Q: Which surface of the target does this nanobody cover? The target is a bacterial acylphosphatase: MIEPKSFTHPARLHALVEGHVQGVGFRYFVLNRAQELNLTGWVRNTAEGDVEVVAEGEREVLDVLLEALHQGPRSSYVTRVRENWEPHLGEFRIFDVRSSF

The starting nanobody is: QVQLVESGGGLVQPGGSLRLSCAASGFTFSSALMTWVRQAPGKGPEWIADIVLDKPFNRDDSTKGRFTISRDNAKNTLYLQMTSLKPEDTALYYCTAKEIGYEEYEESKRYRGPGTQVTVSS

Predicted complex (target, then binder):
């Protein structure tokens, strides 16, 4: 069960991960990291071959997730992570894997 | 000016231990996201662990349980305690700092130290 958290610095990260990032376990890598960090949001594959992540939580913890996105799982090769910071909306209760496309 | 200076590297036998230090100045250390990264010749960087708000987060399964990140905010120093060292741990180890951007839409500022060499060999 996910309870609402009182955040000091609430934020929303919208990231696009580019590189050799599909078909290499990237979405479940992100899911596991986000769950360990108690973040909410989602991850999906895009039609363009990227991985898209939206996450909400404490700004400092989202920055930890962002560093993990630059790394990726062992079989991936991340060439760029495009980060966009947005207002926290409280939109999500869990972190899940969403349908591609 | 921001400075990160690593030390404590060297030559060590398999099974040995080392403690790396990263001395920091020029930013608010206690609120920064600090990271240990290693890079072996011909390989990409490997993120070992992060620490932010004095909470550590392991990033690398191969060093989990053997390497421990910590920080001393009074001394502006980040540490990596390494035990049970293996030849595959041979790499340049460096710290990075992210000075967190708290304003809406603000990206964090990143800094990197020059690193300290760790060589694990018989």
């Amino acid at each position: 069960m996910i309870e609402p958290k009182s955040f000091t610095h609430p934020a929303r990260l919208h990231a696009l991960v580019e590189g050799h990032v599909q078909g290499v376990g990237f979405r479940y890598f992100v899911l596991n990291r986000a769950q360990e960090l108690n973040l909410t949001g989602w991850v999906r594959n895009t039609a363009e071959g990227d991985v898209e992540v939206v996450a909400e939580g404490e700004r400092e913890v989202l920055d930890v997730l962002l560093e993990a996105l630059h790394q990726g799982p062992r079989s991936s090769y991340v060439t760029r992570v495009r980060e966009n910071w947005e207002p926290h909306l409280g939109e999500f209760r869990i972190f899940d894997v969403r349908s591609s496309f | 000016q921001v400075q990160l200076v690593e030390s404590g590297g060297g030559l060590v036998q398999p099974g040995g231990s080392l403690r790396l230090s990263c001395a920091a100045s020029g930013f608010t250390f206690s609120s920064a996201l600090m990271t240990w990264v290693r890079q072996a010749p011909g390989k990409g960087p490997e993120w070992i662990a992060d620490i932010v708000l004095d909470k550590p987060f392991n990033r690398d399964d191969s060093t989990k349980g053997r390497f421990t990140i910590s920080r001393d905010n009074a001394k502006n120093t980040l540490y990596l305690q390494m035990t049970s060292l293996k030849p595959e741990d041979t790499a340049l180890y460096y710290c990075t700092a992210k000075e967190i951007g708290y304003e809406e839409y603000e990206e964090s500022k990143r800094y990197r130290g020059p690193g300290t060499q760790v060589t694990v060999s018989s």

A: Mainly an acidic helix with a small hydrophobic patch, plus part of a neighboring helix. All structures and outcomes here are computed rather than measured. Residues are numbered sequentially along each chain, not by an antibody scheme.

Q: How does the first round, Gly101Asp + Glu106Trp, fare?

A: It ranks below the start. Both original CDR3 residues make backbone hydrogen bonds to target Arg59, whereas the variant has no reliable placement. An added acid near an acidic helix, or the bulky tryptophan, could be responsible.

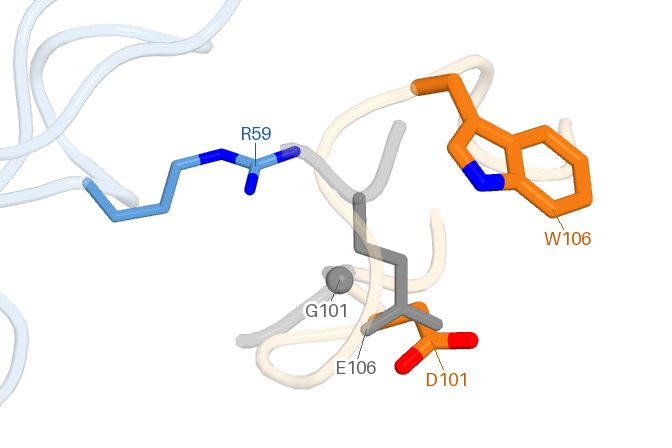
Gly101Asp + Glu106Trp beside target Arg59, with old side chains gray, new ones orange and target residues blue. Here and below, any dashes link polar atoms that lie close in one sampled model; the discussion ignores those that don't recur across predictions.

Q: And Asn58Pro + Gly101Pro?

A: The calculation disfavors it, so the start stays. Binder Asn58 only grazes target Arg33, while Gly101 bonds to target Arg59. Proline restricts the backbone and removes its amide hydrogen, but the pose is too uncertain to show whether that matters.

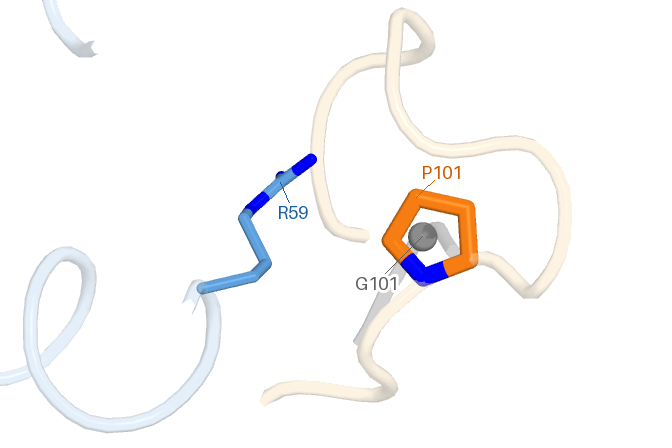
Gly101Pro beside target Arg59.

Q: What about Glu104Met + Tyr105Gly?

A: It ranks far higher and becomes the best design so far. Binder Glu104 brushes target Pro87, and Tyr105 rests against target Trp85, Glu86 and Pro87; neither replacement holds a steady contact. Binder Glu106 loses its bond to target Arg59, but Glu107 also leaves the like-charged target Glu83. Reduced repulsion may outweigh the lost contacts, though neither swap can be credited alone.

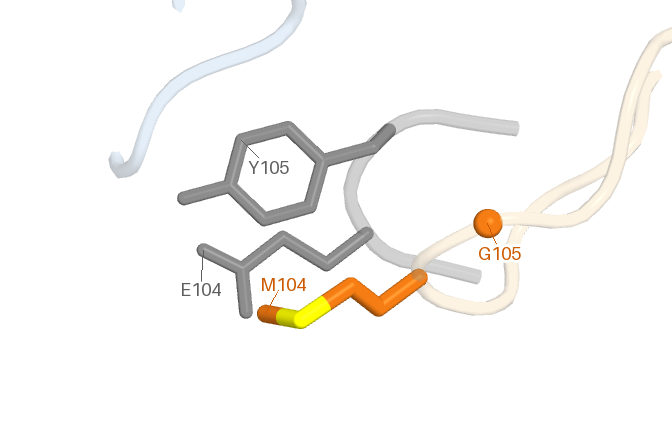
Glu104Met + Tyr105Gly, with the old binder laid onto the new pose.

Q: Building on that, what does Leu33Arg + Asp50Tyr do?

A: It scores about level and is not kept. Binder Leu33 lies against target Asp63 and Val64; arginine keeps the Val64 contact and forms salt bridges with Asp63 and Glu67. Binder position 50 touches target Val64 either way. The contacts don't explain why the new bridges bring no net gain.

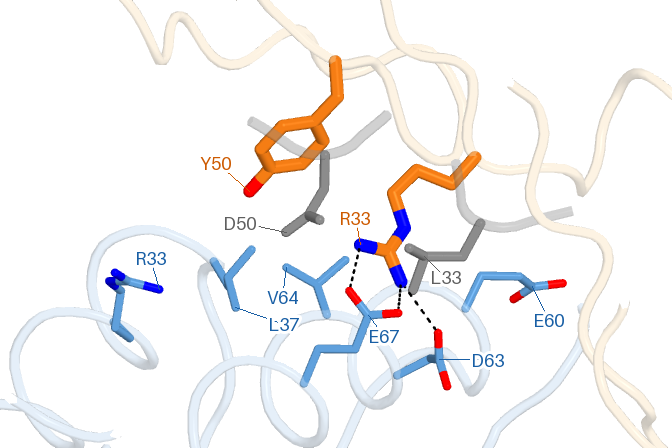
Leu33Arg + Asp50Tyr among target Arg33, Asp63, Val64 and Glu67.

Q: How about Val52Asp + Gly101Gln?

A: It is predicted to weaken binding greatly. Binder Val52 sits against target Glu60 and Val64, so aspartate would plausibly meet both repulsion and a hydrophobic neighbor. No dependable pose emerges, and glutamine might also disturb the bond from Gly101 to target Arg59.

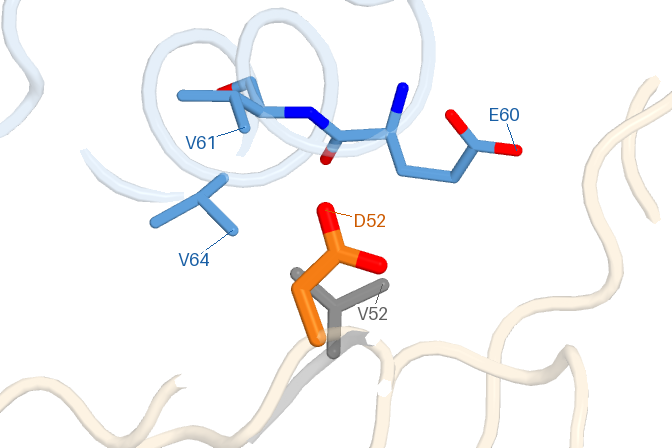
Val52Asp, laid onto the earlier design's pose, near target Glu60, Val61 and Val64.

Q: What comes of Leu53Trp + Gly101His?

A: It ranks lower. Tryptophan keeps leucine's contact with target Glu60 and reaches Glu58, while histidine retains the backbone bond to target Arg59. A backbone bond to target Arg33 passes from binder Asn58 to binder Arg59. None of this clearly explains the drop.

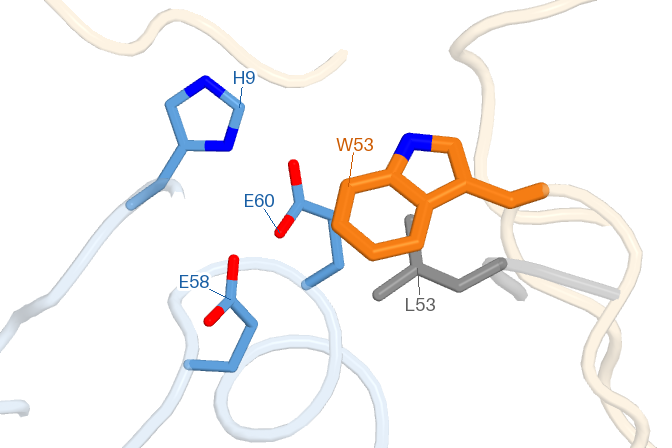
Leu53Trp with target His9, Glu58 and Glu60.

Q: And the round with Phe57Leu + Glu103Tyr?

A: It scores far below the best design so far. Binder Phe57 covers target Leu37 and Val64, whereas Glu103 has no lasting partner. The variant cannot be placed reliably. Leucine may be too small for that hydrophobic patch, although the tyrosine could contribute.

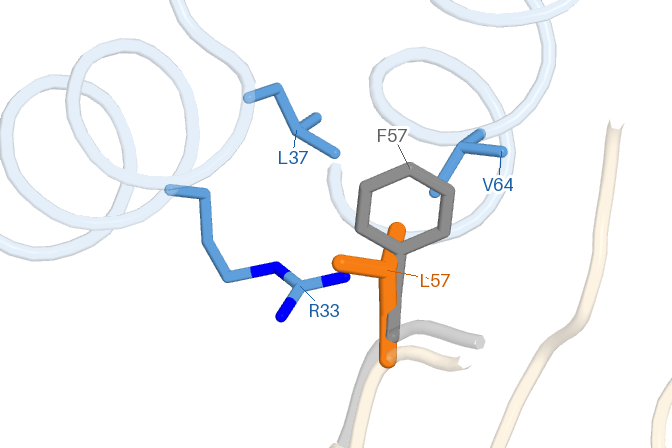
Phe57Leu with target Arg33, Leu37 and Val64.

Q: Where does Lys55Leu + Gly101Ser land?

A: Its rank is essentially unchanged, and it is not carried forward. Binder position 55 makes no steady contact as either residue, and serine preserves the backbone bond to target Arg59. Glycine therefore seems not to be essential at 101.

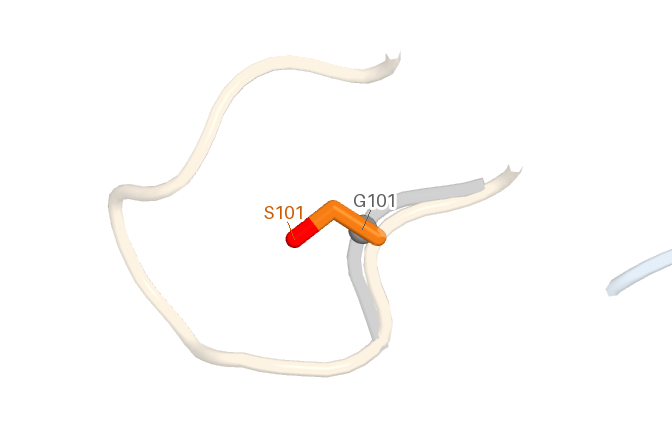
Gly101Ser in close-up.

Q: What about Ile100Phe + Gly101Ser?

A: The calculation strongly disfavors it. Binder Ile100 nestles against target Arg59, Glu60 and Asp63, next to the Gly101 backbone bond, and the variant finds no convincing pose. Since the previous round tolerates serine, the likelier problem is a ring too large for isoleucine's space.

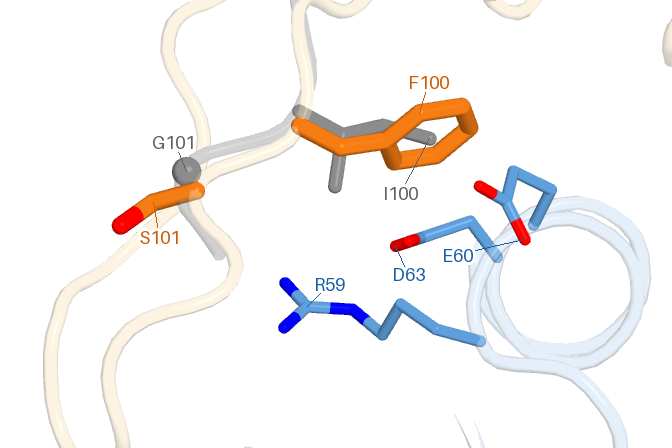
Ile100Phe + Gly101Ser with target Arg59, Glu60 and Asp63.

Q: How does Leu33Tyr + Asp50Thr compare?

A: It ranks far lower. Both original binder residues touch target Val64, and Leu33 also meets Asp63. Tyrosine may crowd the helix, or threonine may fit poorly, but the new contacts are too uncertain to tell.

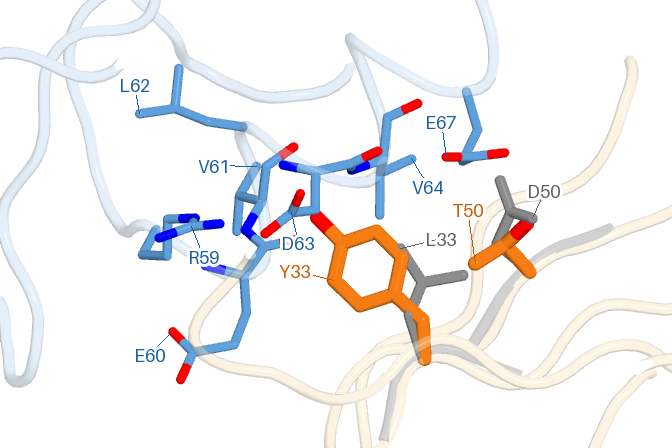
Leu33Tyr + Asp50Thr, laid onto the earlier design's pose, near target Glu60, Asp63, Val64 and Glu67.

Q: And Leu53Ile + Arg59Pro?

A: Predicted binding weakens sharply. Binder Leu53 leans on target Glu60. The binder's Arg59, despite lying near the like-charged target Arg33, hydrogen-bonds to target Gln71 and the backbone of Glu67. Proline cannot donate those bonds, and isoleucine branches closer to the backbone; either may explain why no clear pose results.

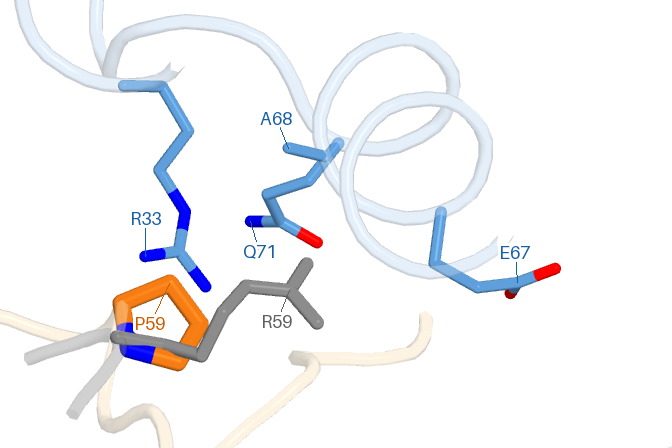
Binder Arg59Pro with target Arg33, Glu67, Ala68 and Gln71.

Q: What happens with Gly101Ser + Gly105Tyr?

A: It scores below the best design so far. Serine again keeps the bond to target Arg59, and the restored tyrosine, like glycine, has no steady partner. Binder Lys98 and Met104 gain contacts, while Asn58 loses its backbone bond to target Arg33. Given the earlier rounds, tyrosine is the likelier cost, perhaps through loop shape.

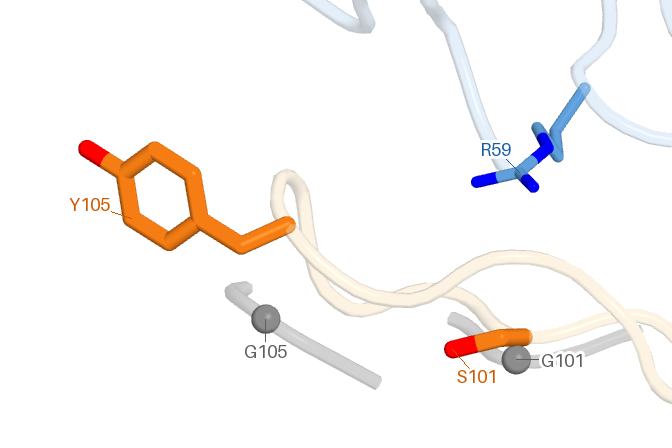
Gly101Ser + Gly105Tyr with target Arg59.

Q: How does Asn58Pro + Arg110Lys do?

A: The calculation favors it, and both swaps join the best design so far. Proline keeps asparagine's backbone bond to target Arg33, and lysine keeps arginine's salt bridge with target Glu67. Binder Val52 slips off target Val64, so the contacts offer no obvious reason for the gain. Proline might steady CDR2, but neither swap is tested alone.

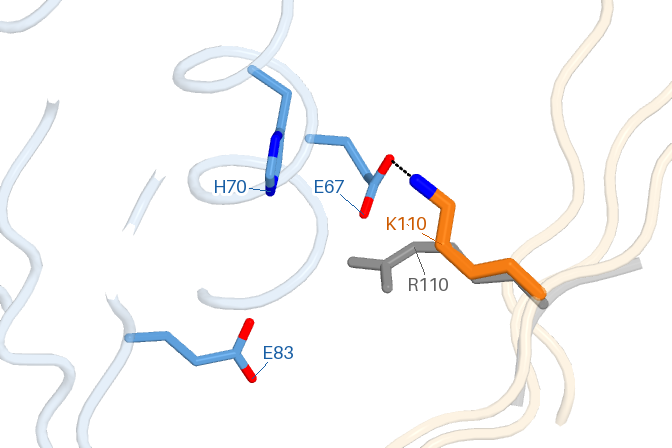
Arg110Lys with target Glu67, His70 and Glu83.

Q: From there, what about Leu33Asp + Ile100Val?

A: It ranks far lower. Binder Leu33 touches target Asp63 and Val64, and Ile100 touches target Arg59, Glu60 and Asp63; the variant has no trustworthy placement. Aspartate probably repels the acidic helix, and the shorter valine may loosen the packing.

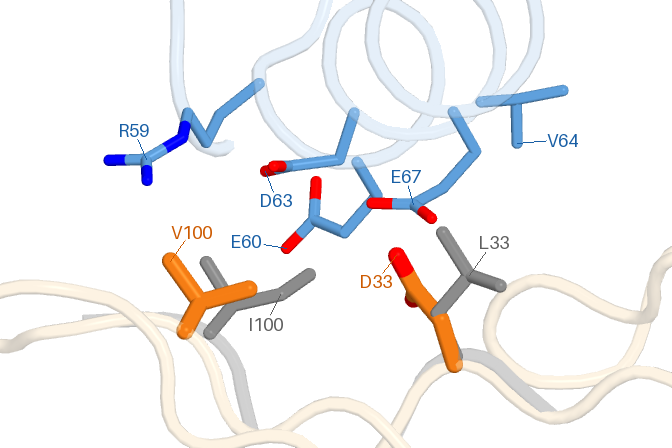
Leu33Asp + Ile100Val, laid onto the earlier design's pose, near target Arg59, Glu60, Asp63 and Val64.

Q: And Gly101Pro + Lys110Arg?

A: This pair is predicted to weaken binding. Proline retains the backbone bond to target Arg59 and adds packing there, arginine still pairs with target Glu67, and binder Met104 now reaches target Trp85, Glu86 and Pro87. The added contact doesn't explain the decline. Both rounds with Pro101 rank lower, suggesting an unhelpful backbone restraint, though arginine may also matter.

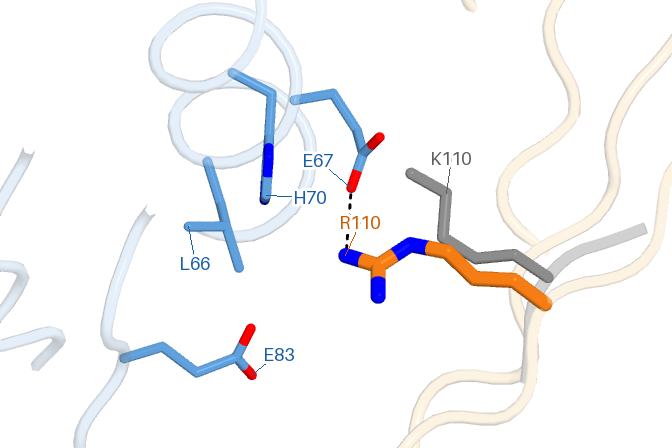
Lys110Arg with target Leu66, Glu67, His70 and Glu83.

Q: What does Ile100Arg + Ser108Gln give?

A: It scores far below the best design so far. Binder Ile100 fits against target Arg59, Glu60 and Asp63, while Ser108 only skims Arg59 and Asp63. The variant's pose is unresolved. Despite the nearby acids, arginine may be too long or be repelled by target Arg59, and glutamine could add crowding.

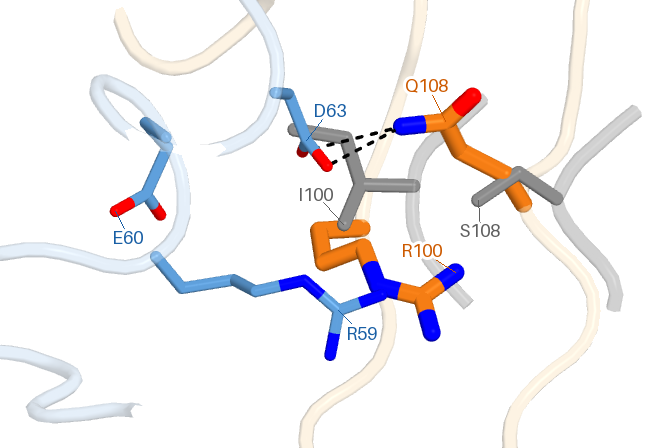
Ile100Arg + Ser108Gln with target Arg59, Glu60 and Asp63.

Q: Which design ranks highest overall?

A: The one carrying Asn58Pro + Glu104Met + Tyr105Gly + Arg110Lys. It ranks far above the start, with moderate confidence in its predicted interface. Its sequence is: QVQLVESGGGLVQPGGSLRLSCAASGFTFSSALMTWVRQAPGKGPEWIADIVLDKPFPRDDSTKGRFTISRDNAKNTLYLQMTSLKPEDTALYYCTAKEIGYEMGEESKKYRGPGTQVTVSS

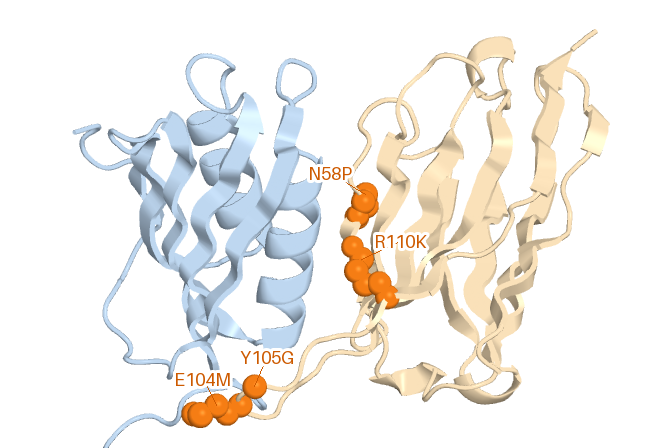
The whole final complex, target pale blue and binder pale orange, with side chains that differ from the start as orange spheres.

Q: So what does this target want from a binder?

A: The predictions favor hydrophobic side chains of matching size: binder Leu33 on target Asp63 and Val64, Phe57 on target Leu37 and Val64, and Val52, Leu53 and Ile100 around target Glu60. Binder Tyr102, never varied, also hydrogen-bonds to that glutamate.

Around them, the favored design sets binder Lys98 against target Asp63 and Glu67, Lys110 against target Glu67, and Asp50 against target Arg33. Binder Arg59 bonds to target Gln71, while Pro58 and Gly101 make backbone bonds to target Arg33 and Arg59, respectively. Glycine or serine appears to suit binder position 101, and Met104 with Gly105 is preferred even without steady contacts.

The predictions argue against acids at binder positions 33, 52 and 101, proline at 59 or 101, tyrosine at 33 or 105, and replacing Phe57 or Ile100. Because every swap comes paired with another, each of these preferences remains an inference.